Student: The target is a polyketide synthase dehydratase domain-containing protein from Lentisphaerota: MKMNECVSIIGEELRSRIAGLRQTGEGEYSCTMDFDPAFRGFEGHFEGNPIVPGVCLIETARVAAETILGKSLETLIVTNCRFRRPVMASEQAAVKIRLQKLEETRWKVKADIRVGNDICAQLQLKAAEL

The starting binder is a nanobody: DVQLVESGGGLVQAGGSLRVSCAASGRPLGDYSVGWFRQAPGKEREFVAAIYWIAGTTYYADSVKGRFTISRDSAKNTVYLQMNSLKPEDTAVYYCAAVRNPRPGYYGRPDIYDYWGQGTQVTVSS

Backbone model:
Amino acid sequence: MKMNECVSIIGEELRSRIAGLRQTGEGEYSCTMDFDPAFRGFEGHFEGNPIVPGVCLIETARVAAETILGKSLETLIVTNCRFRRPVMASEQAAVKIRLQKLEETRWKVKADIRVGNDICAQLQLKAAEL
Amino acid sequence: DVQLVESGGGLVQAGGSLRVSCAASGRPLGDYSVGWFRQAPGKEREFVAAIYWIAGTTYYADSVKGRFTISRDSAKNTVYLQMNSLKPEDTAVYYCAAVRNPRPGYYGRPDIYDYWGQGTQVTVSS
């Protein structure tokens, strides 16, 4: 089983569920993400109210950045990743994205993921345009 | 649902300029990509230009690059296509189209767009 193939399938599902995407400041954006229990990325993990896997939260950051920029991105490295509280599959997450261009085709992506007032994840990755 | 209405088409002499508009109603275009396509008689619909609303990233067909500019006005929920240095071969019905959260790189494919306007005729006389 290849991790990248599973992440790519999850990426397509996540893109379809981004909502309310808007710019909130210079290089700063917000959206919501609905992790429905019927969400295809949880196949094989559907038990009551399953926890959203951390890889799905990381992929959310990449997919949001792609959608914002209108450019294909590949994650080069996750440089910081803190999971403070699980996100349940039935919860709607608020996602704040900060984008910073590093080089001609490279980006730093910072994502803060919340459910209500709860900080759930704080993510930082570097990505390259494909 | 998003409803798209094009306007601003007409007759213009070669070398002239024209701006067509695509007004959207039903919902804001905030997480949409909007494309302009055109179709000349007897030809297939071809890609002209696209804009990703949030970051304003734009893409153009090679045949119009440097002559056409796509832009947006968030307050009016409207996309524009400014067409300069028009040629007779630009004569076509111009359609706007929209799709939510599109996969990058797919902007030139008509089959990905969920919403289409009825089109506006642009005629460039020699």
């Amino acid at each position: 089983m290849k991790m990248n193939e599973c992440v790519s399938i999850i990426g397509e599902e996540l893109r379809s569920r981004i909502a309310g995407l808007r710019q909130t400041g210079e290089g700063e954006y917000s959206c919501t993400m609905d992790f429905d229990p019927a969400f295809r990325g949880f196949e094989g993990h559907f038990e009551g109210n399953p926890i959203v896997p951390g890889v799905c939260l990381i992929e959310t950051a990449r997919v949001a950045a792609e959608t914002i920029l209108g450019k294909s991105l590949e994650t080069l490295i996750v440089t910081n990743c803190r999971f403070r509280r699980p996100v349940m599959a039935s919860e709607q997450a608020a996602v704040k994205i900060r984008l910073q261009k590093l080089e001609e085709t490279r980006w730093k992506v910072k994502a803060d993921i919340r459910v209500g007032n709860d900080i759930c994840a704080q993510l930082q990755l570097k990505a390259a345009e494909l | 649902d998003v409803q798209l209405v094009e306007s601003g088409g007409g007759l213009v002499q070669a070398g002239g300029s024209l701006r067509v508009s695509c007004a959207a109603s039903g919902r804001p275009l905030g997480d949409y990509s909007v494309g302009w396509f055109r179709q000349a008689p007897g030809k297939e619909r071809e890609f002209v230009a696209a804009i990703y609303w949030i970051a304003g990233t734009t893409y153009y067909a090679d045949s119009v690059k440097g002559r056409f500019t796509i832009s947006r006005d968030s307050a009016k929920n409207t996309v524009y296509l400014q067409m300069n240095s028009l040629k007779p071969e630009d004569t076509a019905v111009y359609y706007c189209a929209a799709v939510r959260n599109p996969r990058p790189g797919y902007y030139g494919r008509p089959d990905i767009y969920d919403y289409w306007g009825q089109g506006t005729q642009v005629t460039v006389s020699s």

Where do they meet?

Tutor: Numbering each chain sequentially, the site centres on target residues 12–23, Tyr29 and 66–72. The binder's CDR2 and CDR3 loops make most of the contacts, with CDR1 reaching target Leu21. All structures and outcomes here are computed, not measured.

Student: Binder Thr57 hydrogen-bonds to the backbone of target Leu69. Which way does affinity move with Thr57Ser?

Tutor: Downward, in the prediction. Serine keeps the bond, so threonine's methyl group may help by steadying the side chain.

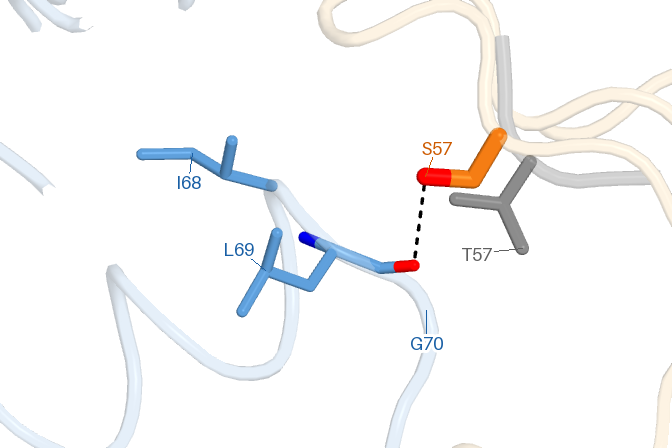
Thr57Ser near target Ile68, Leu69 and Gly70, with the old side chain gray, the new one orange and target residues blue. These views use one predicted model apiece and draw its polar contacts as dashes; only those that persist from model to model count as bonds in the text.

Student: Binder Pro104 rests against target Glu66, Gly70, Lys71 and Ser72. How would Pro104Leu change the interaction?

Tutor: It would be expected to weaken it greatly. No reliable binding position emerges, perhaps because this spot needs proline's compact, rigid ring.

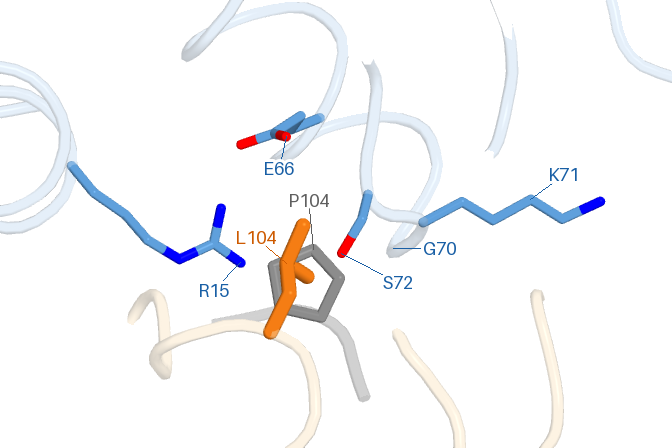
Pro104Leu near target Glu66, Gly70, Lys71 and Ser72.

Student: Binder Tyr52 lies against target Gly70. What happens to binding with Tyr52Leu?

Tutor: Predicted binding decreases. Leucine keeps that contact, while binder Ile54 gains one with target Gln23 and binder Tyr107 hydrogen-bonds to the target's Gly70 backbone. Even so, a flat ring probably covers glycine better.

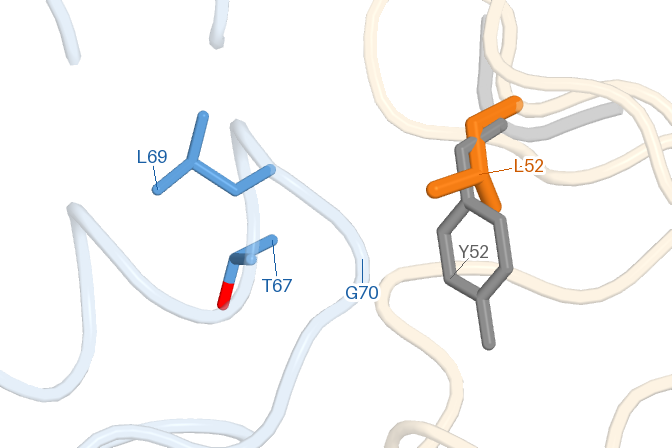
Tyr52Leu near target Thr67, Leu69 and Gly70.

Student: Binder Tyr59 hydrogen-bonds to the backbone of target Gly70. Where does affinity go with Tyr59Val?

Tutor: Downward, as modelled. Valine makes no lasting contact, presumably because it lacks both the reach and the hydroxyl.

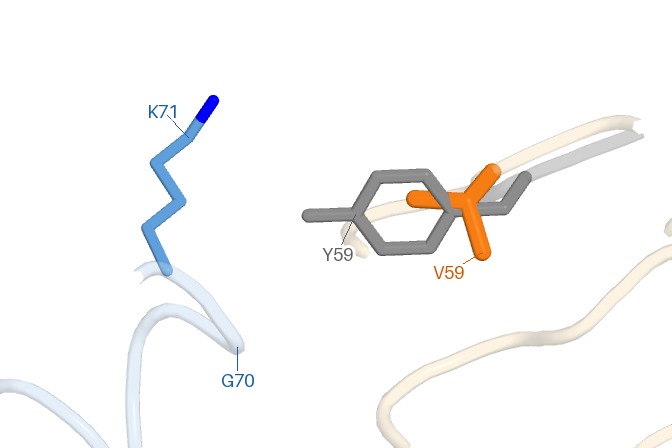
Tyr59Val near target Gly70 and Lys71.

Student: Binder Asn101 hydrogen-bonds to the target backbone at Arg15 and Ile18 and touches Thr67. How would Asn101Ser affect the interaction?

Tutor: It is predicted to weaken it. Serine only grazes those residues and seems too short to replace the amide's bonds.

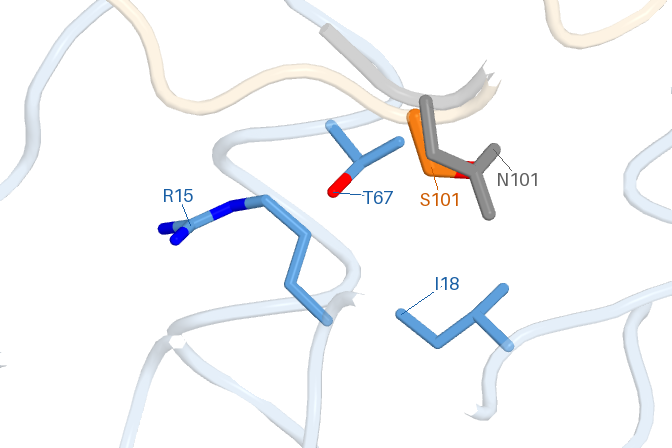
Asn101Ser near target Arg15, Ile18 and Thr67.

Student: Binder Arg100 hydrogen-bonds to the target backbone at Ser16 and Ile18. What happens with Arg100Gly?

Tutor: Computed binding decreases sharply, and the nanobody cannot be placed with confidence. Removing the side chain probably costs those bonds and may loosen CDR3.

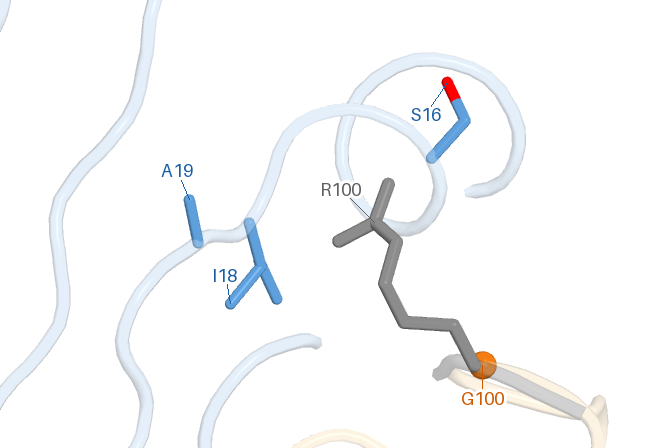
Arg100Gly laid onto the earlier design's pose, near target Ser16, Ile18 and Ala19.

Student: Binder Gly30 just brushes target Leu21. Which direction does affinity move with Gly30Asp?

Tutor: Upward, by prediction, so this mutant becomes the current lead. Aspartate also only brushes Leu21, and binder Ile54 loses contact with target Arg22. The contacts don't explain the gain.

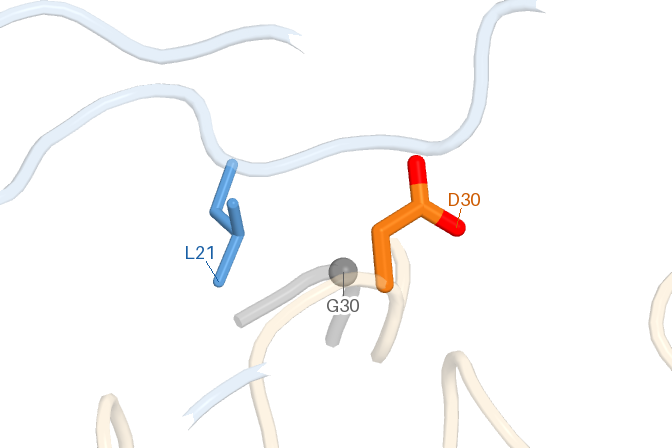
Gly30Asp near target Leu21.

Student: In the current lead, binder Asp31 grazes target Gly20 and Leu21, while binder Asn101 bonds to the target backbone at Arg15 and Ile18 and leans on Ile18. How would Asp31Ile/Asn101Leu alter the interaction?

Tutor: It would weaken it severely in the model, leaving no dependable arrangement. Leucine cannot make the amide's bonds, which fits the serine result, but either change could contribute.

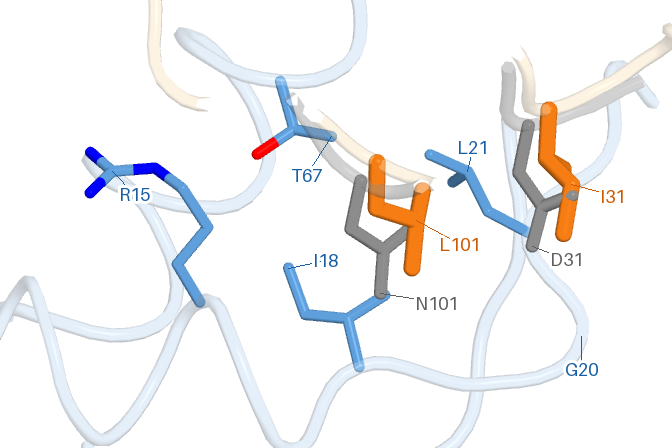
Asp31Ile/Asn101Leu near target Arg15, Ile18, Gly20 and Leu21.

Student: Binder Ala55 sits against target Leu69, and binder Arg100 bonds to the backbone of target Ile18. What happens to binding with Ala55Phe/Arg100Glu?

Tutor: Predicted binding falls steeply, with no trustworthy placement. Phenylalanine may crowd its spot, and glutamate cannot donate arginine's hydrogen bond, but their effects can't be separated.

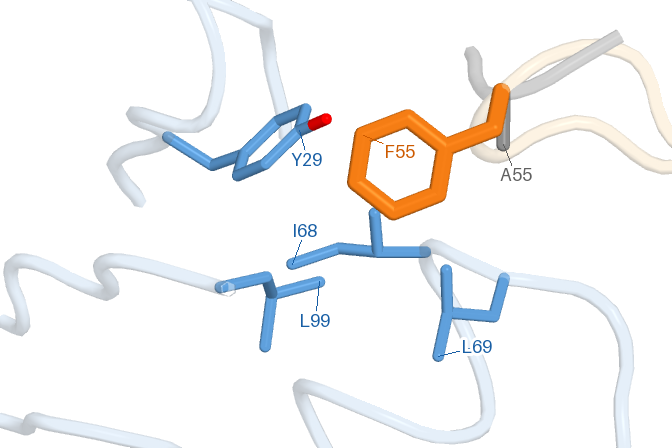
Ala55Phe laid onto the earlier design's pose, near target Tyr29, Ile68, Leu69 and Leu99.

Student: Binder Ile54 now touches target Leu21 and Tyr29, while binder Asp114 has no stable contact. Which way does affinity move with Ile54Leu/Asp114Asn?

Tutor: Upward, as computed, and both changes join Gly30Asp in the current lead. Leu54 keeps those contacts and adds target Arg22 and Ile68, while Asn114 remains unengaged. Leucine may fit this largely hydrophobic patch better, though this pair alone can't assign the credit.

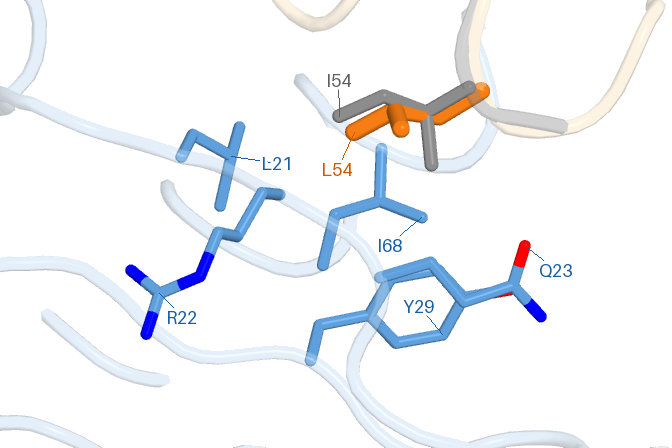
Ile54Leu near target Leu21, Arg22, Tyr29 and Ile68.

Student: Binder Gly108, in CDR3, makes no lasting target contact. How would Gly108Asp change the interaction?

Tutor: It is expected to strengthen it, and the current lead takes on this change too. Aspartate makes no lasting contact either, but binder Asp31 now settles against target Leu21. The effect may be indirect, through loop shape or charge.

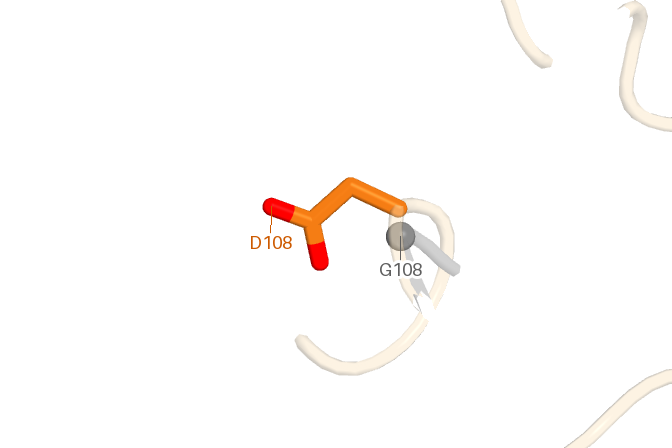
Gly108Asp, with no target residue close enough to draw.

Student: Binder Asp30 lightly touches target Leu21 and Arg22. What happens to binding with Asp30Tyr?

Tutor: Modelled binding drops a long way. Tyrosine packs against both residues and hydrogen-bonds to Arg22, so the contacts don't account for the loss. Since aspartate also beats glycine, its negative charge may matter.

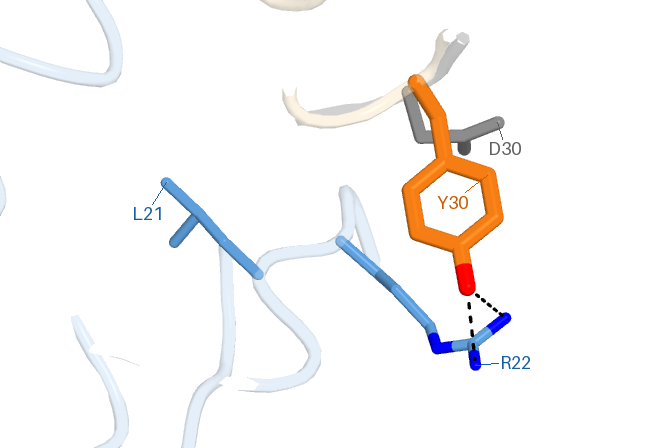
Asp30Tyr near target Leu21 and Arg22.

Student: Binder Leu54 nestles among target Leu21, Arg22, Tyr29 and Ile68, while binder Pro110 has no stable contact. Where does affinity go with Leu54Ile/Pro110Ala?

Tutor: Far downward, in the prediction. Isoleucine loses the Arg22 contact, and Ala110 stays unengaged. Poorer packing or a looser CDR3 could be responsible.

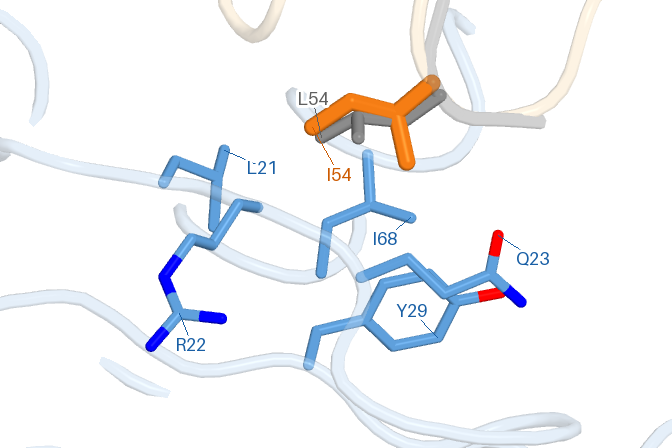
Leu54Ile near target Leu21, Arg22, Tyr29 and Ile68.

Student: Starting from those same Leu54 contacts, how would Leu54Ile alone affect the interaction?

Tutor: It is predicted to weaken it greatly. Contact with target Arg22 is again lost. This isolates position 54: in the current lead, leucine's branching farther from the backbone seems to fill the patch better.

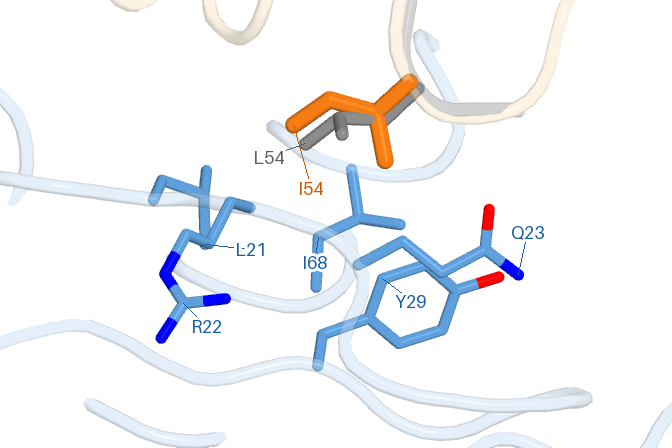
Leu54Ile alone, near target Leu21, Arg22, Tyr29 and Ile68.

Student: Binder Tyr52 covers target Gly70, and binder Leu54 occupies that same patch. What happens with Tyr52His/Leu54Lys?

Tutor: Computed binding decreases sharply, and no convincing complex forms. Lysine may bring charge into greasy surroundings, and histidine offers a smaller ring, but neither change is isolated.

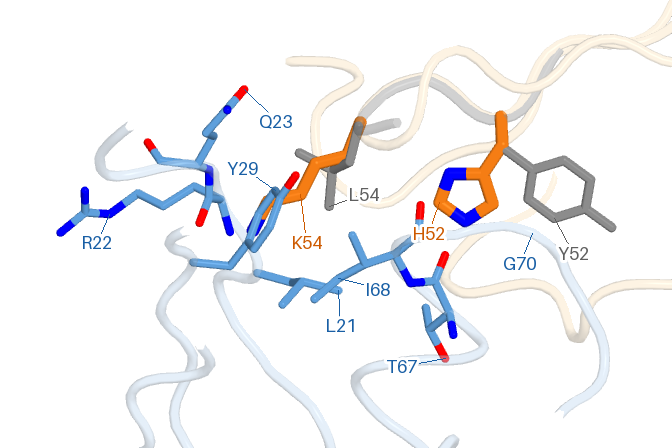
Tyr52His/Leu54Lys laid onto the earlier design's pose, near target Leu21, Tyr29, Ile68 and Gly70.

Student: Binder Ala55 touches target Ile68 and Leu69, and shares a backbone-to-backbone hydrogen bond with Ile68. Which direction does affinity move with Ala55Asp?

Tutor: Steeply downward, as modelled, with no reliable placement. A carboxylate is probably costly so close to hydrophobic side chains and backbone carbonyls.

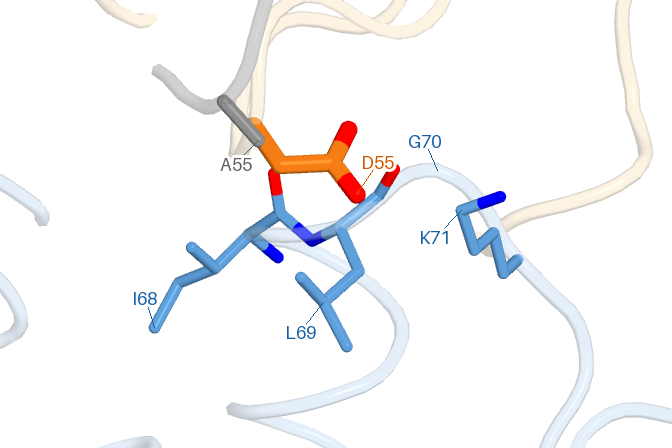
Ala55Asp laid onto the earlier design's pose, near target Ile68, Leu69, Gly70 and Lys71.

Student: Which design comes out best overall?

Tutor: Gly30Asp/Ile54Leu/Gly108Asp/Asp114Asn, which is predicted to bind far better than the start and has a confidently modelled interface: DVQLVESGGGLVQAGGSLRVSCAASGRPLDDYSVGWFRQAPGKEREFVAAIYWLAGTTYYADSVKGRFTISRDSAKNTVYLQMNSLKPEDTAVYYCAAVRNPRPGYYDRPDIYNYWGQGTQVTVSS

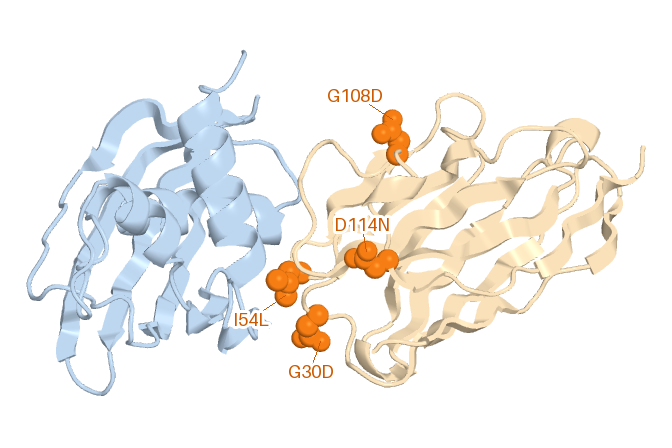
The final complex, with the target pale blue, the binder pale orange and side chains that differ from the start as orange spheres.

Student: So what does this target want from a binder?

Tutor: The predictions favor side chains that hydrogen-bond to its exposed backbone. Binder Thr57 and Tyr59 reach target Leu69 and Gly70, binder Arg100 reaches target Ile18, and binder Asn101 spans target Arg15 and Ile18. Binder Arg103 adds a salt bridge to target Glu12, though no mutant tests it.

They also favor closely fitted shapes on the binder: leucine at 54 for the hydrophobic patch, a small alanine at 55, a flat tyrosine at 52 and proline at 104. Aspartate is preferred at binder positions 30 and 108 despite little direct contact, while Asn114's own contribution is unknown.

They argue against shortening the binder's hydrogen-bonding side chains, and against isoleucine at 54, aspartate at 55 or leucine at 104. As tyrosine at 30 shows, extra contacts need not mean better predicted binding.